Interviewer: The target is a helix-turn-helix protein from Xanthobacteraceae, possibly a single domain of it: MQFPPVSVRQIAAACALLGLTRSELSARAGVEDAILAGLDRAPPDDILIETLRQTLEAAGVDFIDGGAPGVRLRPPPEGLRADQLNASNDG

The starting antibody Fv, with its heavy chain (HC) and light chain (LC) each numbered sequentially: VH: EVKLEESGGGLVQAGGSMKLSCVASGFSFLLYLMNWVRQSPEKGLEWVAEIYPEAYGSATHYAESVKGRFSISRDDSRSTVYLQMNNLRAEDTGIYYCTRTELFSPPPMDYWGQGTSVTVSS VL: DIVLTQSPASLAVSPGQRATISCRPSESVLINGTNYLNWFQQKPGQPPKLLIYAASNLHSGVPARFTGSGSGTDFSLNIHPMEEDDIAMYFCQQRKDGTITFGGGTKLEIK

Here is the predicted structure of the unmutated complex.
Amino acid sequence: MQFPPVSVRQIAAACALLGLTRSELSARAGVEDAILAGLDRAPPDDILIETLRQTLEAAGVDFIDGGAPGVRLRPPPEGLRADQLNASNDG
Amino acid sequence: EVKLEESGGGLVQAGGSMKLSCVASGFSFLLYLMNWVRQSPEKGLEWVAEIYPEAYGSATHYAESVKGRFSISRDDSRSTVYLQMNNLRAEDTGIYYCTRTELFSPPPMDYWGQGTSVTVSS
Amino acid sequence: DIVLTQSPASLAVSPGQRATISCRPSESVLINGTNYLNWFQQKPGQPPKLLIYAASNLHSGVPARFTGSGSGTDFSLNIHPMEEDDIAMYFCQQRKDGTITFGGGTKLEIK
Repeated sequence: MQFPPVSVRQIAAACALLGLTRSELSARAGVEDAILAGLDRAPPDDILIETLRQTLEAAGVDFIDGGAPGVRLRPPPEGLRADQLNASNDG
Repeated sequence: EVKLEESGGGLVQAGGSMKLSCVASGFSFLLYLMNWVRQSPEKGLEWVAEIYPEAYGSATHYAESVKGRFSISRDDSRSTVYLQMNNLRAEDTGIYYCTRTELFSPPPMDYWGQGTSVTVSS
Repeated sequence: DIVLTQSPASLAVSPGQRATISCRPSESVLINGTNYLNWFQQKPGQPPKLLIYAASNLHSGVPARFTGSGSGTDFSLNIHPMEEDDIAMYFCQQRKDGTITFGGGTKLEIK
């Protein structure tokens, strides 16, 4: 995922998937809440979009490019309970 | 800054119930995996329960010694994690700490609360 | 559960000297090049504090005189030079594959 710009809709979807509010995103990204409130109204600043992308990727989001744009959550890292969660729950 | 504050401990009779709370502030609580760890002179530090962020279905895990008796939960709107303890035993006596781990960022358990004391009398 | 055997149970060290604490898991805690082994310090009346994560990474704000080393089933915490502020209990901890266990602790005192 190194070249297509992430859309404002993908950012909104990533926040919904994480349960992040706009104010939580602004605090974590170091961006004023008012700037985020205006994202839909004007063409996005490329630096702002990249900052939000990096913030959301650090929180566990994968942005999916190409002809079928989307977002997904990464599985938890090894050493945490990703594999054991499924095994334990199944018994 | 970062703060974790446990409460709800005290004296309880064996077979009784108790609910602990841990209120968090100063960080993005909803992104954090939360744990309860207890400490006693006899058993030292003992992991009790773990709960994942809501984005991962608030998945829960328990130490075998408490499975079926304890229930961990979280309320992200109040930045609070809970431990419901039922059918308490003398061996559950100890200081109960809450601690945090950011899921995709080291280091794990990088902050612990001051703890709340639980005493189970027979 | 993975049992973590710490030794010694108690250690007295003169200021300026080296303190060495051992932690030996009952099975390897190495997964894909990462050792899921952490070190904590606990002073009386306080909660544990993280010192070192993933065997050898120094947590922010921890003095450089603390050093973690080892891999798999054999780990060490070294404190050099020993200072009076280092009087505490020290615990190793593992969290391989969703199990979390702690060592029995090592009490470090001034000789």

Designer: Every structure and binding effect discussed here is computed, not measured.

Interviewer: The first variant is HC E102→W + LC G98→E. HC E102, in CDR-H3, forms a salt bridge with target R28, while LC G98, in CDR-L3, grazes target G79. What happens?

Designer: Computed binding goes down sharply, and no reliable pose emerges. Tryptophan cannot pair with arginine's charge as glutamate does, which may matter, but either replacement could be responsible.

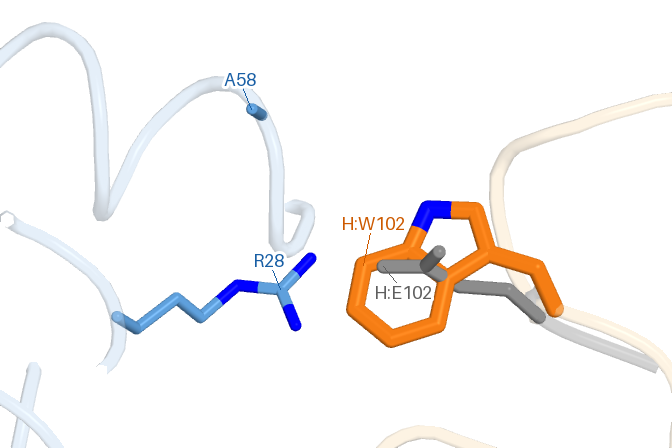
HC E102→W is overlaid on the earlier pose near target R28 and A58, with the old side chain gray, the new one orange and target residues blue. Each close-up shows one of several predicted models, with close polar atoms joined by dashes; some don't hold up in repeat predictions, and the text doesn't count them.

Interviewer: What about LC N32→S? This CDR-L1 asparagine has no consistent contact with the target.

Designer: Computed binding holds steady. The serine hydrogen-bonds to target E78, but an exposed bond may gain little over bonding to water. The starting design remains the incumbent.

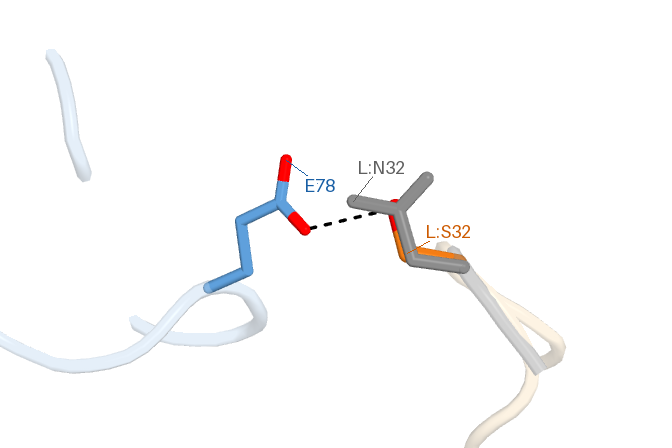
LC N32→S is shown with target E78.

Interviewer: And LC G98→E alone, at the glycine that brushes target G79?

Designer: There is no real change in computed binding. The glutamate sits near the like charge of target D83, the pose shifts, and HC T60 gains hydrogen bonds to target S88 and N89. Those effects may cancel. The replacement is not kept, but its tolerance points to HC E102→W as the earlier problem.

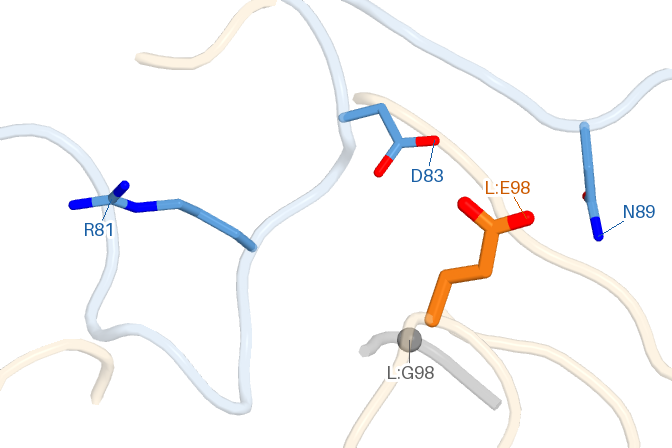
LC G98→E is shown with target R81, D83 and N89.

Interviewer: Back at LC N32, which has no lasting hold on the target, what does N32→H do?

Designer: It leaves computed binding about level. Histidine finds no stable contact either, so the position seems permissive. The incumbent stays.

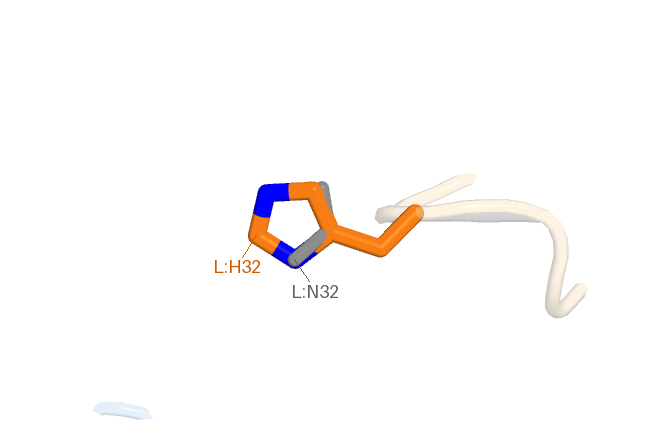
LC N32→H is shown with the old binder overlaid on the new pose and no target residue close enough to draw.

Interviewer: HC A55, in CDR-H2, rests against target L18. How does A55→L fare?

Designer: Computed binding goes down, and the placement becomes uncertain. Leucine suits a hydrophobic neighbor in principle, but there may be room beside this helix only for something small.

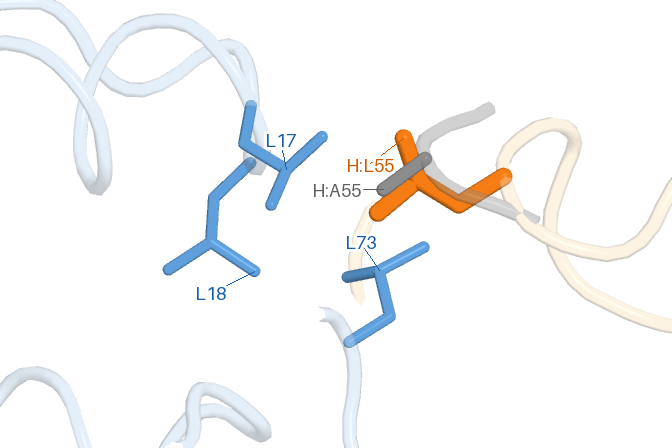
HC A55→L is shown with target L17, L18 and L73.

Interviewer: Next is HC E102→Y + LC T99→D. The glutamate pairs with target R28, and the CDR-L3 threonine makes no regular contact.

Designer: Down goes computed binding, by a large margin, with no dependable pose. Losing the salt bridge again seems the likeliest cause, although the aspartate's effect is not separated out.

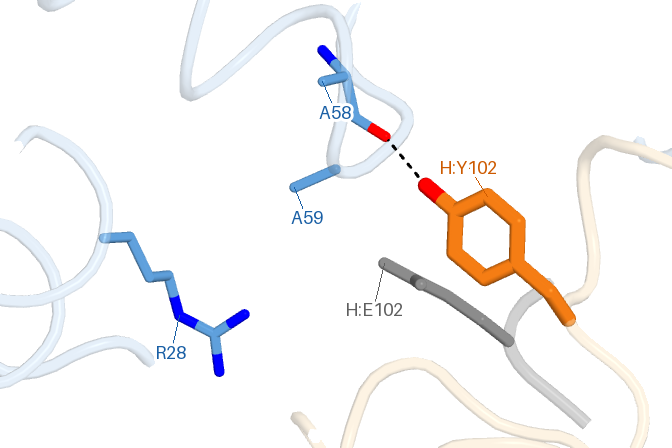
HC E102→Y is shown with target R28, A58 and A59.

Interviewer: HC L31, in CDR-H1, lies against target L18, L20 and R28. What comes of L31→K?

Designer: Computed binding goes far down, and the complex has no trustworthy arrangement. Lysine would bring a positive charge to a patch of leucines beside a positive arginine, probably a poor fit on both grounds.

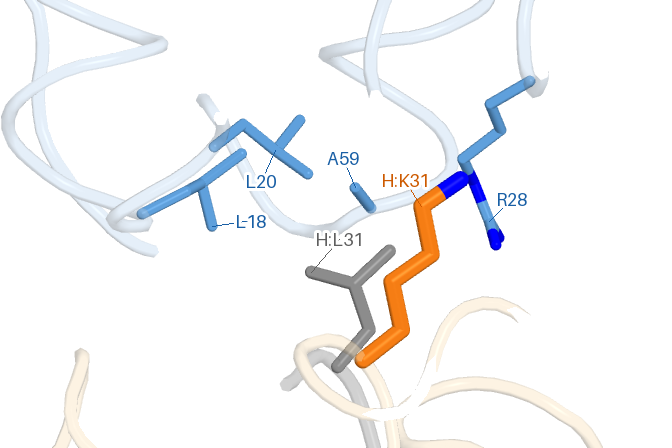
HC L31→K is overlaid on the earlier pose near target L18, L20, R28 and A59.

Interviewer: Consider HC A55→W + LC I31→Y. The alanine touches target L18, and the CDR-L1 isoleucine touches target E78.

Designer: The pair sends computed binding steeply down and leaves the pose unresolved. Crowding at HC 55 would agree with the leucine result, though the tyrosine may contribute too.

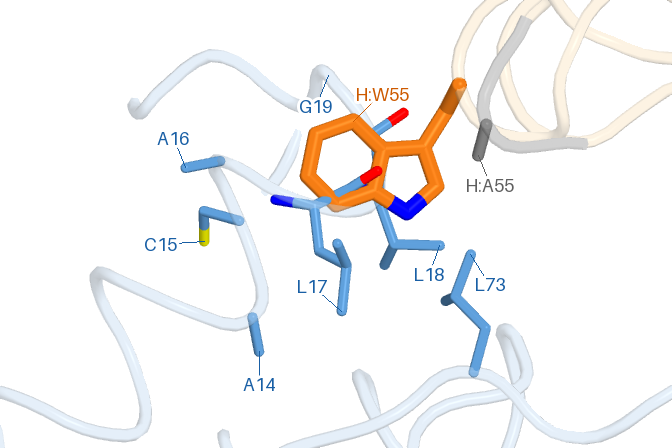
HC A55→W is overlaid on the earlier pose near target residues A14 through G19 and L73.

Interviewer: Then HC Y56→L + HC F104→T. The CDR-H2 tyrosine contacts target L73 and P76 and hydrogen-bonds to the backbone of R74. The CDR-H3 phenylalanine nestles against target A59, G60 and R74 through P77.

Designer: Computed binding goes down heavily, without a convincing pose. Aromatic rings pack well against prolines, and this variant removes both rings along with the tyrosine's hydroxyl. That plausibly explains the loss, but not how it divides between them.

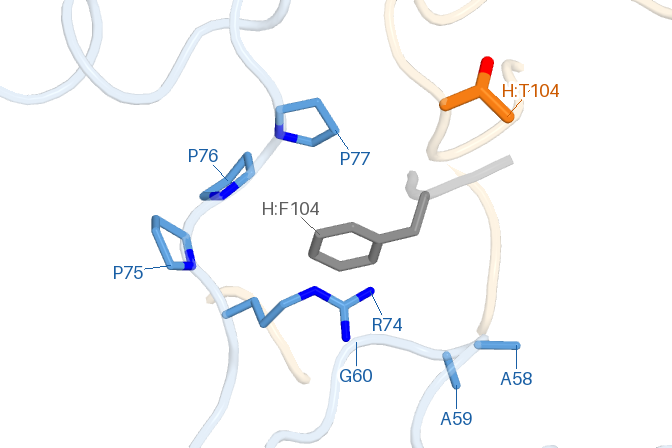
HC F104→T is overlaid on the earlier pose near target A58 through G60 and R74 through P77.

Interviewer: What about HC E102→D + HC F104→Y? These are the salt bridge to target R28 and the ring lying between target G60 and the prolines.

Designer: Computed binding goes down here too, and no pose is well supported. Aspartate keeps the charge with less reach, while tyrosine adds a polar group to a largely nonpolar site. Either could disturb the fit.

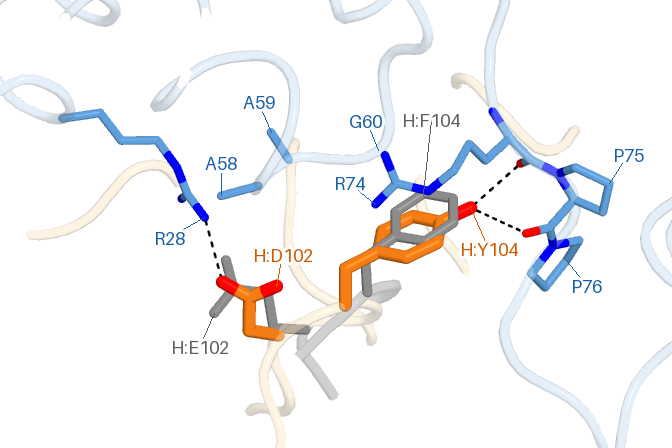
HC E102→D + HC F104→Y is shown with target R28, A58 through G60 and R74 through P76.

Interviewer: Now HC L31→I + HC F104→L. The leucine meets target L18, L20 and R28, and the phenylalanine meets target A59, G60 and the proline loop.

Designer: That takes computed binding a long way down, with the binder's placement in doubt. Both residues stay hydrophobic, so shape probably matters at one site or both. Isoleucine branches closer to the backbone, and leucine lacks a flat ring.

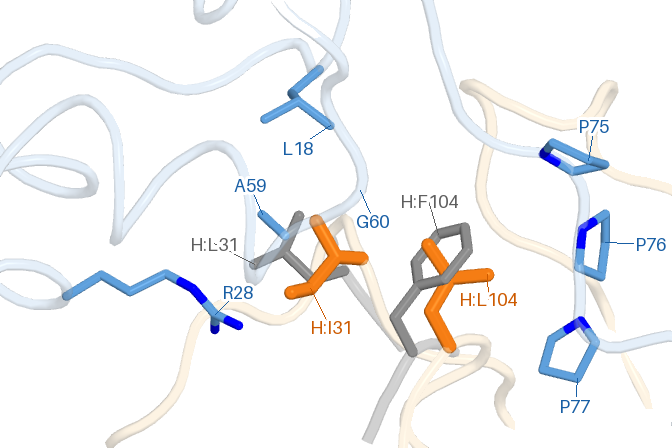
HC L31→I + HC F104→L is shown with target L18, R28, A59, G60 and P75 through P77.

Interviewer: How about HC S28→T + LC N32→S? The CDR-H1 serine only skims target R28, and the asparagine has no firm contact.

Designer: Computed binding goes up, making this the new incumbent. The threonine packs against target E24 and R28, while the new serine just reaches target E78. The pose also shifts, and LC Y36 loses its contact with that glutamate. Since LC N32→S was neutral alone, threonine's extra methyl may help, but the gain could depend on the pairing or the shift.

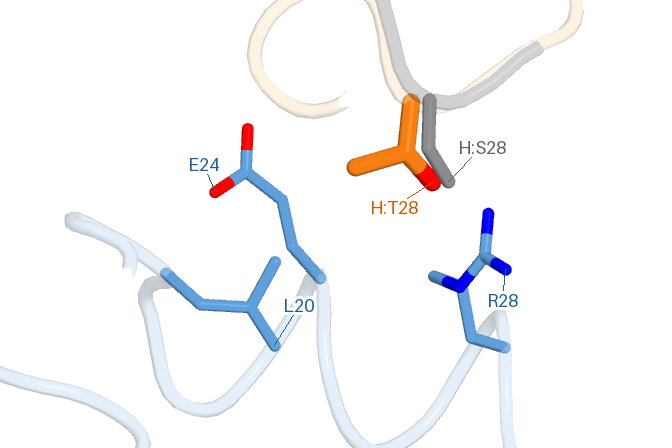
HC S28→T is shown with target L20, E24 and R28.

Interviewer: In this incumbent, HC L31 touches target A59 as well as L18, L20 and R28. What does L31→E do?

Designer: Computed binding goes down drastically, and no credible pose remains. Glutamate might complement the arginine, but both charges have now fared badly here, suggesting that nonpolar packing is what counts.

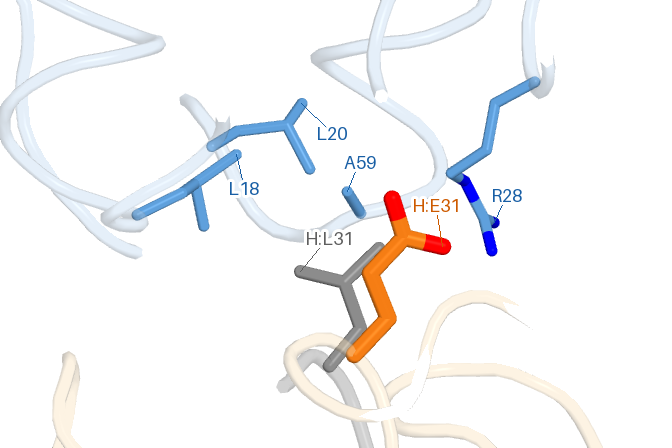
HC L31→E is overlaid on the earlier pose near target L18, L20, R28 and A59.

Interviewer: Next, HC Y52→F + LC D97→K. The CDR-H2 tyrosine leans on target P76 and R81, and the CDR-L3 aspartate lightly touches target G79.

Designer: With these, computed binding goes up, and both carry forward. Phenylalanine keeps the P76 contact but not R81. The lysine's backbone hydrogen-bonds to that of target G79. A positive charge may also suit a stretch containing target E78 and D83, though neither replacement can be credited alone.

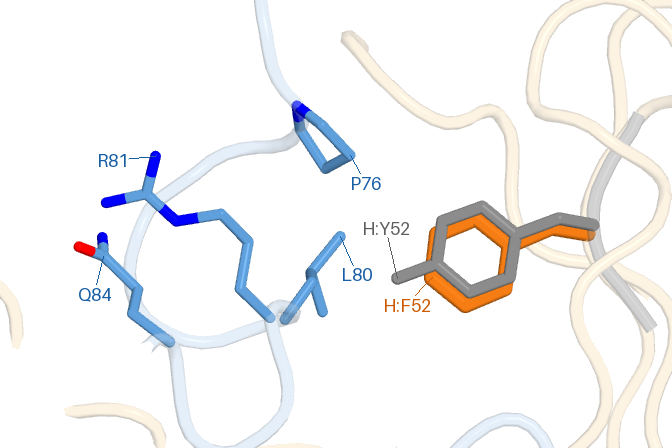
HC Y52→F is shown with target P76, L80, R81 and Q84.

Interviewer: And HC F104→Y by itself, where the ring contacts target A59, G60 and R74 through P77?

Designer: Computed binding goes down. Tyrosine hydrogen-bonds to the backbone of target R74 and P75, but no longer packs against P75 or P76, and HC L103 also loses target P76. The new bonds apparently fail to repay the lost packing. This replacement could also account for the earlier decline with HC E102→D, leaving that aspartate's effect unknown.

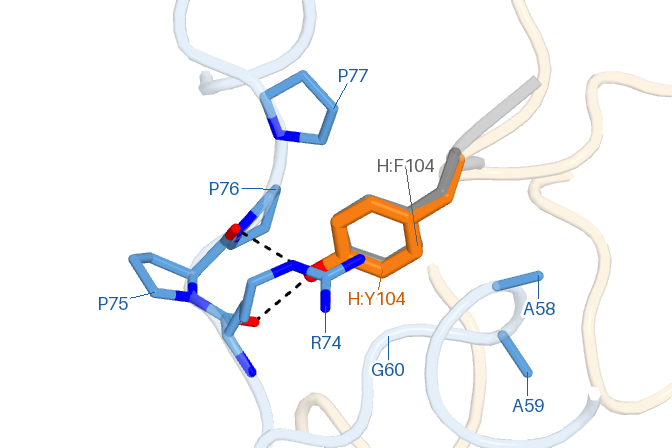
HC F104→Y is shown with target A58 through G60 and R74 through P77.

Interviewer: HC L30, in CDR-H1, sits against target G19 and L20. What follows from L30→V?

Designer: Computed binding goes up, and valine joins the incumbent. It keeps the G19 contact and gives up L20, so the contacts do not explain the gain. A shorter side chain may simply fit this loop more easily.

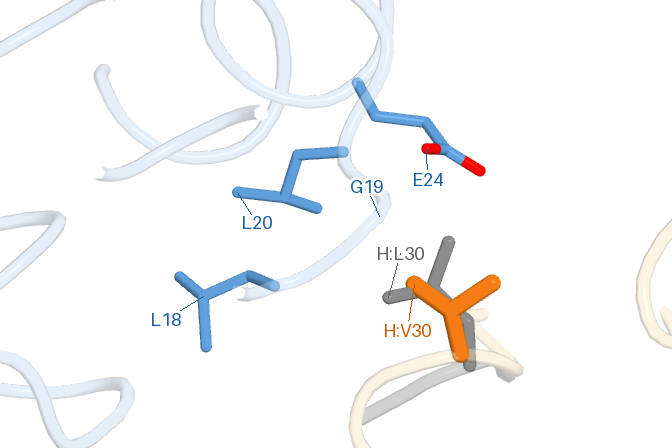
HC L30→V is shown with target L18, G19, L20 and E24.

Interviewer: Take LC R95→L + LC G98→Y, both in CDR-L3. The arginine packs against target L80 and hydrogen-bonds to its backbone, while the glycine skirts target G79 through A82.

Designer: The drop in computed binding is large. Leucine merely brushes target G79, and tyrosine only grazes target R81 and Q84, though HC Y62 gains a hydrogen bond from its backbone to target N89. Losing the arginine's grip is a plausible cause, but the tyrosine's bulk may share the blame.

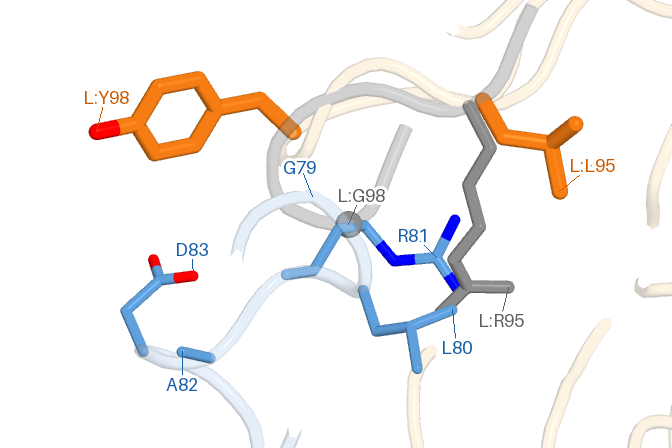
LC R95→L + LC G98→Y is shown with target G79 through D83.

Interviewer: HC T28 lies against target E24 and R28. What happens with the reversion T28→S?

Designer: Computed binding is essentially unchanged, and the incumbent keeps its threonine. Serine makes only faint contact with target L20, E24 and R28, and HC A55 slips away from target L18. The methyl therefore seems dispensable in this background, which cautions against crediting it with the earlier gain.

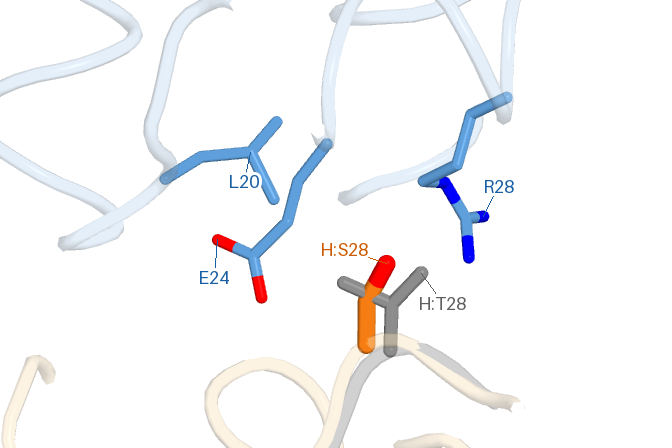
HC T28→S is shown with target L20, E24 and R28.

Interviewer: Which design comes out best overall?

Designer: The one carrying HC S28→T + HC L30→V + HC Y52→F + LC N32→S + LC D97→K. Its computed binding is far above the starting design's, with moderate confidence in the predicted interface.

Its sequence is: VH: EVKLEESGGGLVQAGGSMKLSCVASGFTFVLYLMNWVRQSPEKGLEWVAEIFPEAYGSATHYAESVKGRFSISRDDSRSTVYLQMNNLRAEDTGIYYCTRTELFSPPPMDYWGQGTSVTVSS VL: DIVLTQSPASLAVSPGQRATISCRPSESVLISGTNYLNWFQQKPGQPPKLLIYAASNLHSGVPARFTGSGSGTDFSLNIHPMEEDDIAMYFCQQRKKGTITFGGGTKLEIK

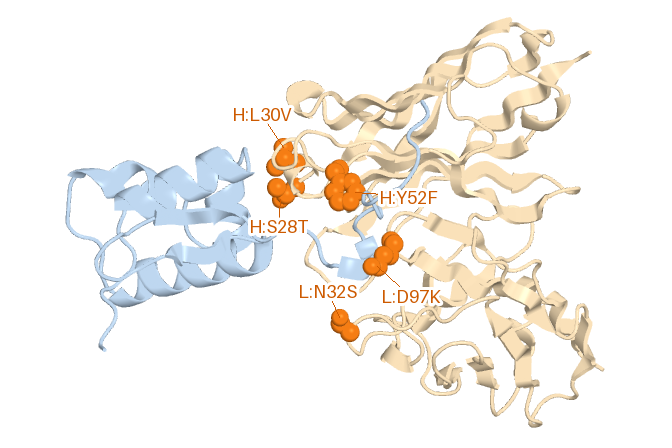
The whole final complex is shown with the target pale blue, the binder pale orange and side chains that differ from the start as orange spheres.

Interviewer: What does this target want from a binder?

Designer: The predictions favor leucine at HC 31 against target L18, L20, R28 and A59, and phenylalanine at HC 104 between target G60 and the proline loop. They also support keeping HC E102 paired with target R28, HC Y56 on the backbone of target R74, and LC R95 on target L80, although those residues change only in paired variants.

Around that core, they favor compact side chains, with valine at HC 30 and alanine at HC 55, and the combination of HC F52 on target P76 with LC K97 near target G79 and D83. HC 28 accepts serine or threonine, and LC 32 tolerates each polar residue tried.

The predictions argue against charge at HC 31, bulk at HC 55, aromatics in place of HC E102, and even an added hydroxyl on HC F104. An extra hydrogen bond does not by itself raise computed binding, so preserving the close nonpolar fit comes first.